Designing a minibinder for the ATP synthase epsilon chain

The target is the ATP synthase epsilon chain from Alphaproteobacteria.

Target sequence: MSDLIKINIVTPLELLKSKETKMSVLPGSEGDLGVMSRHTPLMTLLNRGVIKLFDENNSLSDKIAVDGGVADISEEGITVLSERAEIIGSNSSNKQILEEKINDLNLKLKKPEIAEDKTLKDELEFLNFVLEKSN

Starting binder: SKKLRLHGASDADLTPEERAARRRFTDSFRRFMGLHDTYVSGRDRSPAAKDEAMQALEDLKAVTSEF

Structure prediction before any mutation:
Amino acid sequence: MSDLIKINIVTPLELLKSKETKMSVLPGSEGDLGVMSRHTPLMTLLNRGVIKLFDENNSLSDKIAVDGGVADISEEGITVLSERAEIIGSNSSNKQILEEKINDLNLKLKKPEIAEDKTLKDELEFLNFVLEKSN
Amino acid sequence: SKKLRLHGASDADLTPEERAARRRFTDSFRRFMGLHDTYVSGRDRSPAAKDEAMQALEDLKAVTSEF
């Protein structure tokens, strides 16, 4: 019987993903890190990148983009904490929504009083990363 | 659901409660990152510095417990 490990991915406003996985591949600051059950307790920073979740059949079940963060691996599972994260979907309606968000941000950043807003610029860069990974 | 309220919205697009929750998370997250950086960079490798960084991580996790 294969053991599963739970992963929770948390952003400021929500628990974005909670799932039992066979393996989670994390974009660690020192390289990609695969985490399965019984992994030694560990805390690592994450780069901007994609978390990949693999189910009991070793099939890729989910992709989640993160814009940096921290992963805490313990006996209870994996907790990912990130200020920005998005579930990467492949269907056309998810991409349309994402493209609309990007267009809205681009329009806002054309205004002189907003053009230097670092938070909106960072969000735009992250959404473009998400769109790239959706292709 | 509205595109601006889903994510990346300015403070004006969030409710007061949402703004407060985002602030608590980001303050706790930034505090943890600073303490962790101080420890791993070698500027303070004391057991107390390690304990403080680990406590900040637990505090950050506690901020998210209501999700």
């Amino acid at each position: 019987m294969s053991d599963l490990i739970k992963i929770n991915i948390v952003t400021p406003l929500e628990l974005l993903k909670s799932k039992e996985t066979k393996m989670s591949v994390l974009p660690g600051s020192e390289g990609d890190l695969g985490v399965m059950s019984r992994h030694t307790p560990l805390m690592t920073l994450l780069n901007r990148g994609v978390i990949k979740l693999f189910d009991e059949n070793n099939s890729l079940s989910d992709k989640i983009a993160v814009d940096g963060g921290v992963a805490d691996i313990s006996e209870e599972g994996i907790t990912v904490l990130s200020e920005r994260a998005e579930i990467i979907g492949s269907n056309s309606s998810n991409k349309q929504i994402l493209e609309e968000k990007i267009n809205d941000l681009n329009l806002k950043l054309k205004k002189p009083e907003i053009a230097e807003d670092k938070t909106l610029k960072d969000e735009l860069e992250f959404l473009n990363f998400v769109l790239e990974k959706s292709n | 659901s509205k595109k601006l309220r889903l994510h990346g919205a300015s403070d004006a697009d969030l409710t007061p409660e949402e703004r407060a929750a985002r602030r608590r998370f980001t303050d706790s997250f930034r505090r943890f990152m600073g303490l962790h950086d101080t420890y791993v960079s070698g500027r303070d490798r004391s057991p107390a510095a390690k304990d403080e960084a680990m406590q900040a991580l637990e505090d950050l996790k506690a901020v998210t417990s209501e999700f």

Every structure and outcome described here is a model's prediction, and none has been checked by experiment.

What happens when G8A is made in the starting binder, our first baseline? G8 lies in the opening loop and only grazes target E123. The edit is predicted to impair binding severely, and the model cannot place the binder reliably. So faint a contact does not explain the loss, though the loop may need a backbone shape that glycine adopts easily.

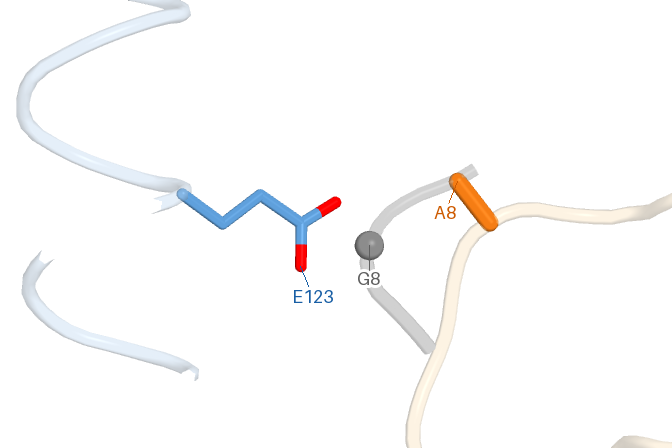
G8A near target E123, with the old side chain in gray, the new one in orange and target residues in blue. Here and below, any dashes link polar atoms that lie close in one sampled model; the description keeps to bonds found in a majority of the models.

How does L60A fare? L60, in the binder's second helix, rests against target L81. Predicted affinity falls steeply, and no dependable binding position emerges. Alanine is probably too short to maintain the hydrophobic contact between the leucines.

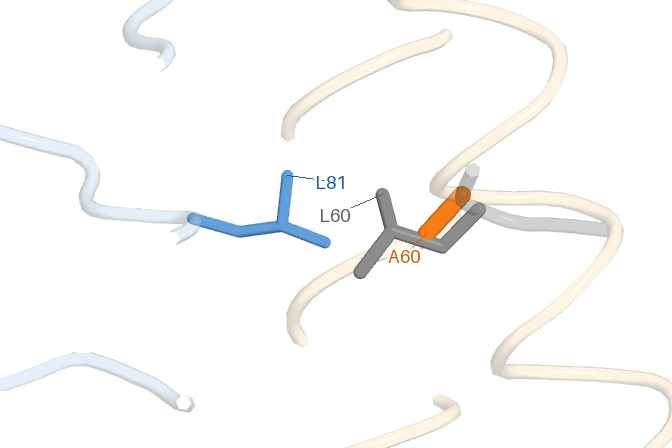
L60A beside target L81.

What does F67R do at the binder's tip? F67 lies across target V10, P12, L13, E14 and L15. This design is predicted to bind better and becomes the baseline. R67 merely brushes P12, but binder F32, L57 and K61 gain packing against target L45, M43 and D72, respectively. Releasing the tip may let the helices settle more closely.

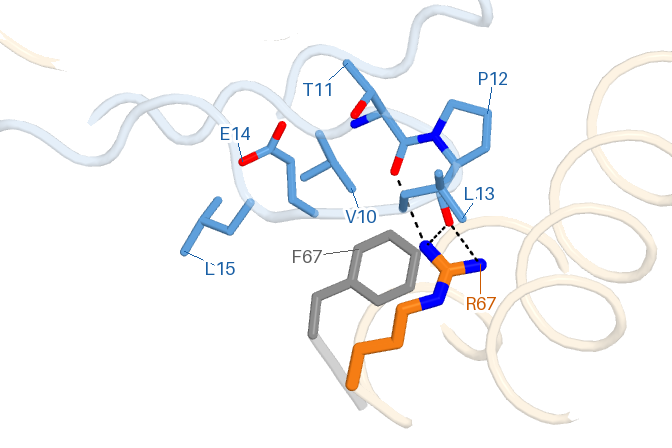
F67R with target residues V10 to L15.

What about R5Y and L6M together in the opening loop? R5 packs and forms a salt bridge with target E14, while L6 touches target K101 and hydrogen-bonds to target E86 through its backbone. The pair is predicted to be highly damaging, leaving the binder's placement uncertain. Tyrosine cannot supply the charge for the salt bridge, which may matter, but the two edits cannot be judged separately.

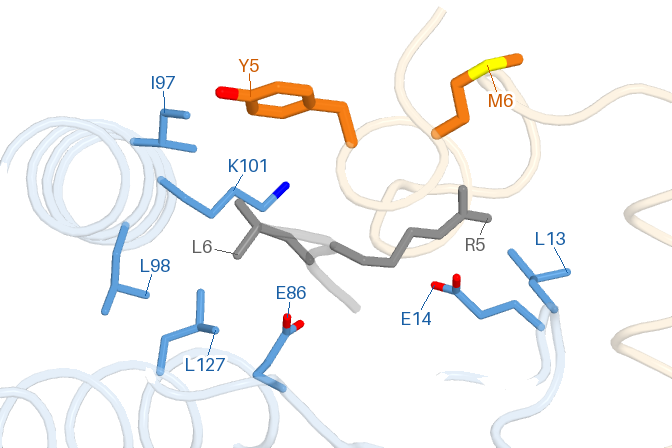
R5Y and L6M laid onto the earlier pose, near target residues including E14, E86 and K101.

How does the first helix respond to T26M with F32A? T26 has only a glancing contact with target E83, whereas F32 covers target M43, L45 and V70. The design is predicted to bind much worse, with no trustworthy arrangement of the complex. Stripping an aromatic ring from a hydrophobic patch is a plausible cause, although T26M could contribute.

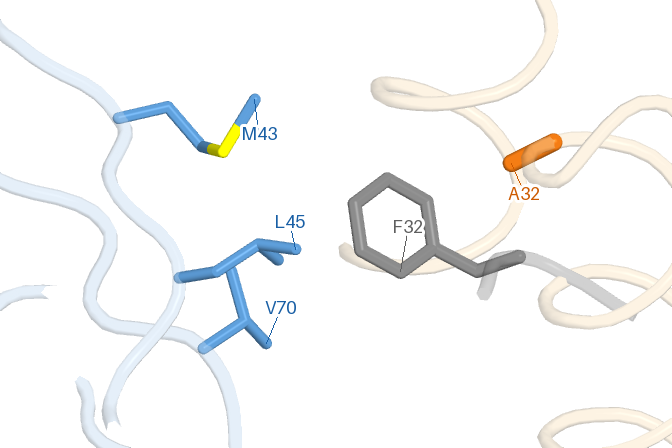
F32A laid onto the earlier pose, with target M43, L45 and V70.

What follows from L4R? L4, in the opening loop, leans on target I97 and L98. The edit is predicted to improve binding and is carried forward. R4 hardly reaches I97, but binder L6 now packs there, and binder H7 gains packing and a hydrogen bond with target E14. A charged side chain that prefers solvent may encourage the loop to rearrange.

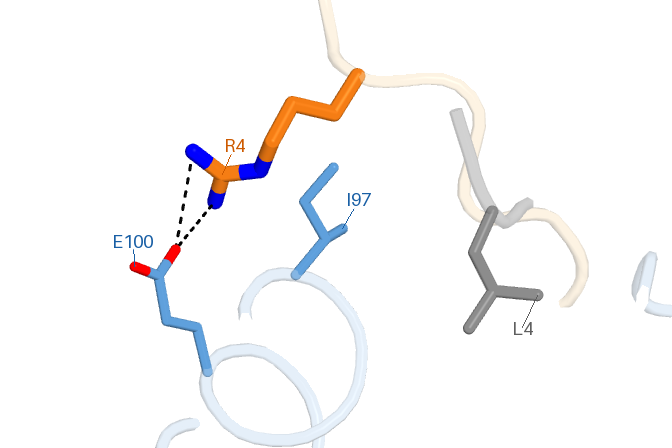
L4R near target I97 and E100, with the old binder laid onto the new pose.

What is the effect of F25L with A53M? F25, in the first helix, contacts target T11, P12, L81, S82 and E83, while A53, in the second, has no lasting contact. Predicted affinity rises, and both edits enter the baseline. The binder shifts, with L25 on target P12, L13 and E14, and M53 just reaching target M43. Binder R22 and T26 gain hydrogen bonds to the backbone of target L13 and P12, respectively, while a few packing contacts disappear. The smaller leucine may allow this seating, but neither edit is tested alone.

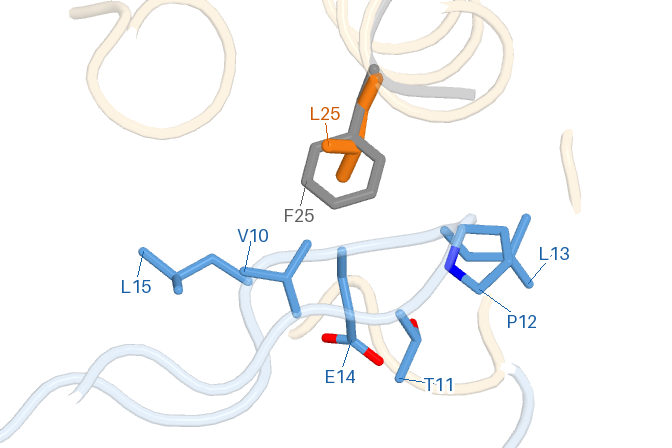
F25L with target V10 to L15, the old binder laid onto the new pose.

What if R67F now restores the original tip? R67 has no persistent contact in this baseline. The reversal is predicted to impair binding greatly. The binder adopts a different pose, with F67 only skimming target L45. The ring may favor a competing placement, though that faint contact explains little.

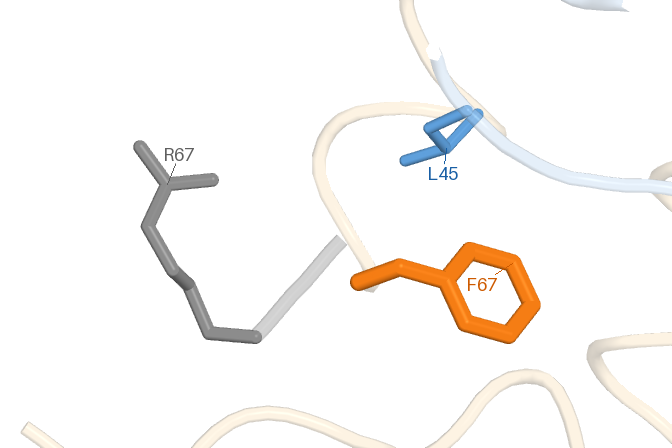
R67F near target L45, with the old binder laid onto the new pose.

How does T26R affect the first helix? T26 now packs against target P12 and hydrogen-bonds to its backbone. Predicted affinity drops sharply. The binder moves, R26 scarcely meets P12, and binder L25 loses target L13. Threonine's short, hydroxyl-bearing side chain seems suited to a close approach that long arginine cannot reproduce.

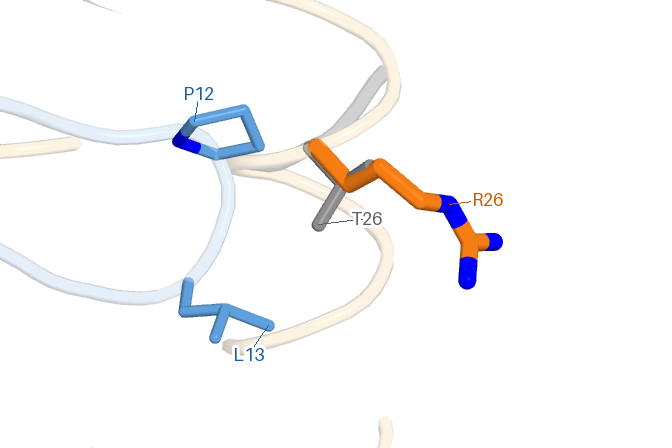
T26R beside target P12 and L13.

What happens with methionine at two first-helix sites, L25M and F32M? L25 sits on target P12, L13 and E14, and F32 on target M43, V70 and L81. The design is predicted to bind far worse, and the model finds no convincing position for it. Methionine is hydrophobic but flexible, so shape may matter at one or both sites.

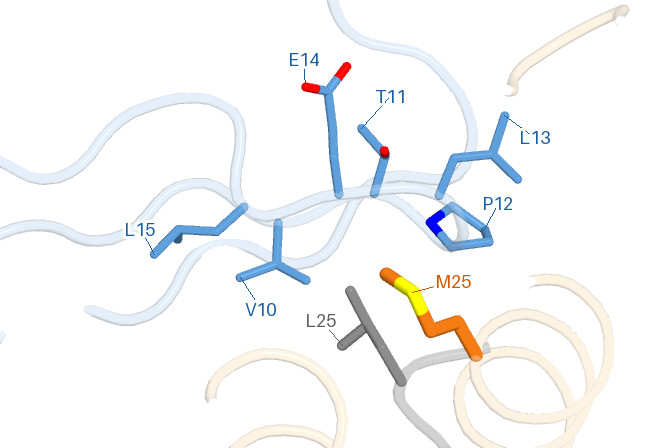
L25M with target residues V10 to L15.

What does R30Y do in combination with R67F? R30, in the first helix, packs on target P12 and forms a salt bridge with target E83, while R67 makes no stable contact. The pair is predicted to be advantageous and gives the new baseline. Y30 lies against P12 and E83, F67 meets target L15, and binder T64 moves from target V10 to L15. Since R67F alone fares so poorly on the same baseline, Y30 appears to make the difference, perhaps by steadying the helix with its ring against proline. Its effect without F67 remains untested.

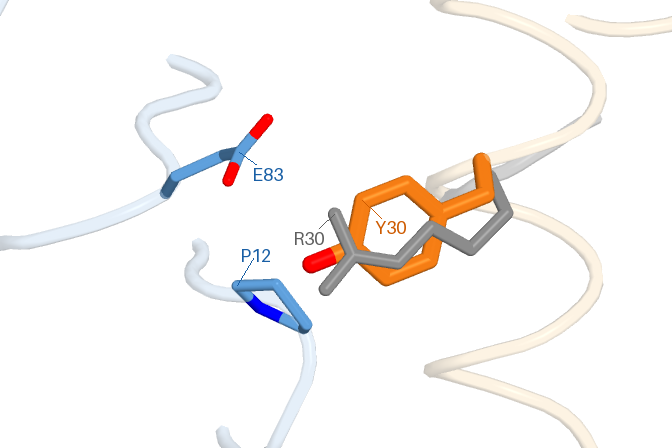
R30Y beside target P12 and E83.

How does L25E compare? L25 now nestles among target V10, P12, L13 and E14. The edit is predicted to be very damaging. E25 keeps contact with E14 and hydrogen-bonds to the backbone of target L15, but the remaining packing goes, and binder F67 loses L15. A negative charge probably suits neither this largely hydrophobic spot nor the neighboring glutamate.

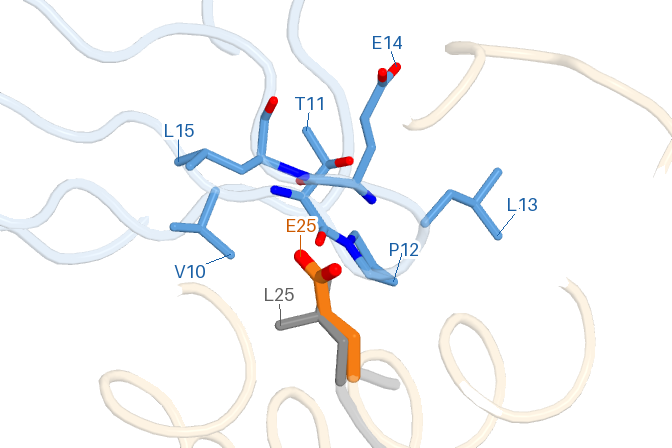
L25E with target residues V10 to L15.

What comes of H7T with T64V? H7, in the opening loop, hydrogen-bonds to target E14 and packs against both E14 and L16, while T64, in the second helix, touches target L15. The pair is predicted to be tolerated, without a clear gain, so the baseline stays. T7 still hydrogen-bonds to E14 but loses L16, and V64 reaches target V10 as well as L15. These small changes may offset each other.

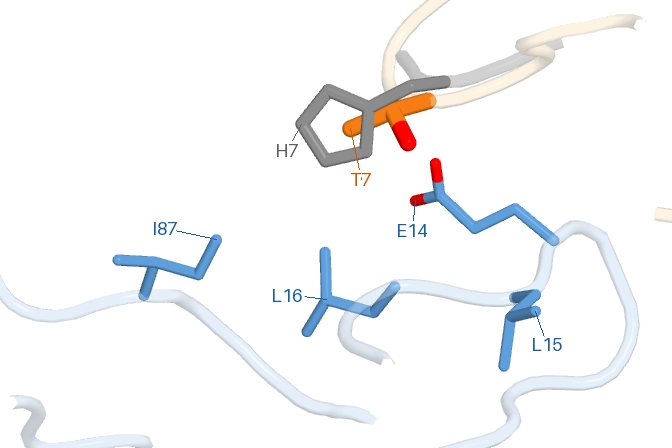
H7T near target E14, L15, L16 and I87.

How do R22I and L25T fare in the first helix? R22 packs against target L13 and hydrogen-bonds to its backbone, and L25 contacts target V10, P12, L13 and E14. Predicted affinity falls a long way. I22 only grazes P12 and L13, and T25 keeps just those residues. Binder H7, G8 and T64 also lose contacts along this stretch of the target. Isoleucine's side chain cannot donate a hydrogen bond and threonine fills less space than leucine, so either edit could be responsible.

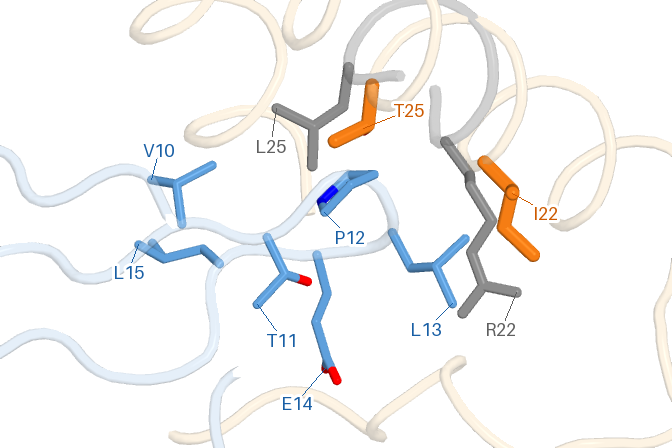
R22I and L25T with target residues V10 to L15.

What does H7T do by itself? The baseline's H7 still contacts target E14 and L16. Predicted affinity is essentially unchanged, and the edit is not kept. T7 makes no consistent contact, and binder H36 loses target M43. This suggests that the histidine's interactions, including its hydrogen bond, are dispensable.

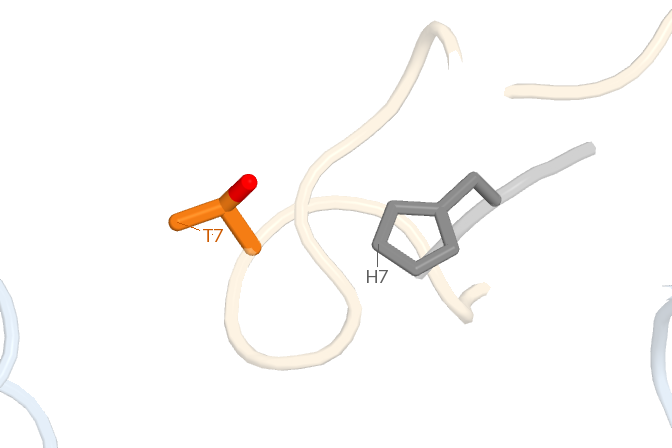
H7T with the old binder laid onto the new pose and no target residue close enough to be drawn.

How does the tip respond to F67H? F67 rests on target L15. The design is predicted to bind about equally well, and the baseline stands. H67 also packs against L15, so a smaller, more polar ring apparently serves here.

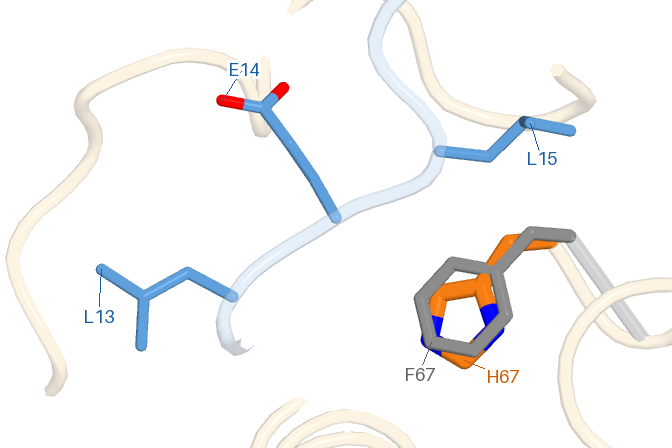
F67H near target L13, E14 and L15.

What is the result of F29I? F29, in the first helix, sits between target V10, T11 and P12 on one side and L81, S82 and E83 on the other. The edit is predicted to impair binding drastically, and the binder's position becomes unreliable. Isoleucine is hydrophobic too, but probably lacks the reach and flat face needed to bridge these segments.

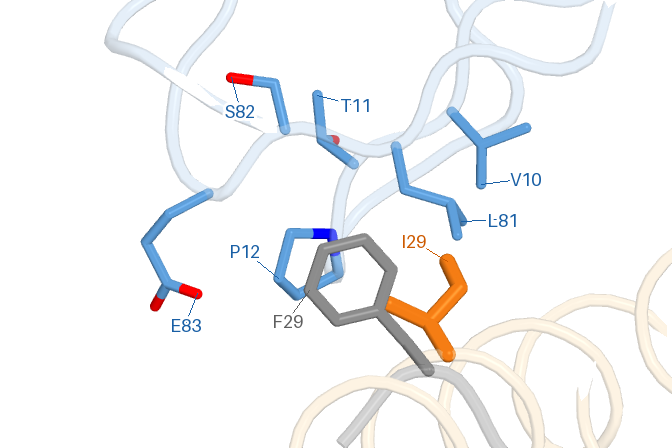
F29I among target V10, T11, P12, L81, S82 and E83.

What about L57Y together with F67H? L57, in the second helix, packs against target D72, and F67 against target L15. The combination is predicted to leave binding about the same and is not adopted. Y57 contacts target M43, D72, T79 and L81, hydrogen-bonding to D72 and T79, while H67 only brushes L15. Binder L25 loses target L13, and binder H36 and M54 lose M43. The tyrosine's gains may be cancelled by these losses.

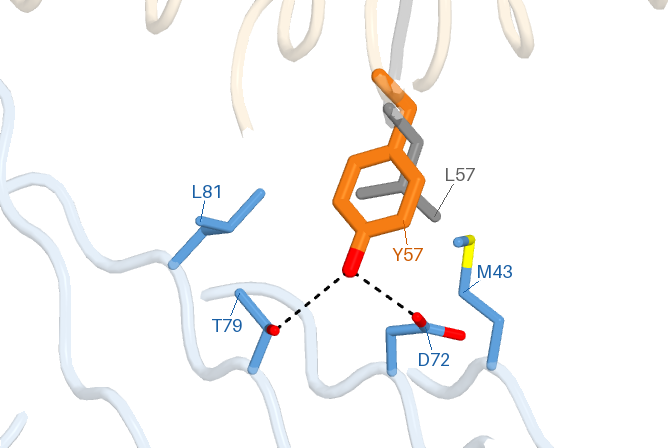
L57Y with target M43, D72, T79 and L81.

The best design overall carries L4R, F25L, R30Y and A53M, with position 67 back at its original phenylalanine. It is predicted to bind far better than the starting binder, and its interface is modelled with confidence.

Final binder: SKKRRLHGASDADLTPEERAARRRLTDSFYRFMGLHDTYVSGRDRSPAAKDEMMQALEDLKAVTSEF

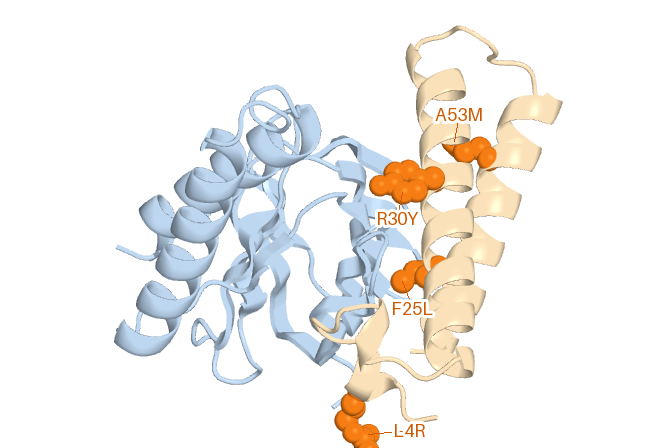
The final complex, with the target in pale blue, the binder in pale orange and side chains that differ from the start as orange spheres.

The predictions favor a binder that fits closely against target V10 to L15 while covering the hydrophobic surface formed by M43, L45, V70 and L81. On the binder, they favor phenylalanine at 29 to bridge the P12 and L81 segments, leucine at 25 beside P12 and L13, and leucine at 60 against L81. A small hydrogen-bonding threonine suits position 26, and tyrosine at 30 suits P12 and E83 when paired with F67. Binder F32 on the hydrophobic surface and R22 at the L13 backbone look worth keeping, although both are changed only alongside other edits. Binder K61 supplies a positive charge for target D72 and E76, but its importance is untested.

In the opening loop, the predictions favor arginine at 4 and glycine at 8. Positions 7, 57 and 64 allow some variation, and the best residue at 67 depends on the rest of the binder. The changes to avoid are shrinking F29 or L60, placing a negative charge at 25 and putting a long side chain at 26. Extra contacts at one position do not necessarily raise predicted affinity, because the rest of the interface has to keep its fit.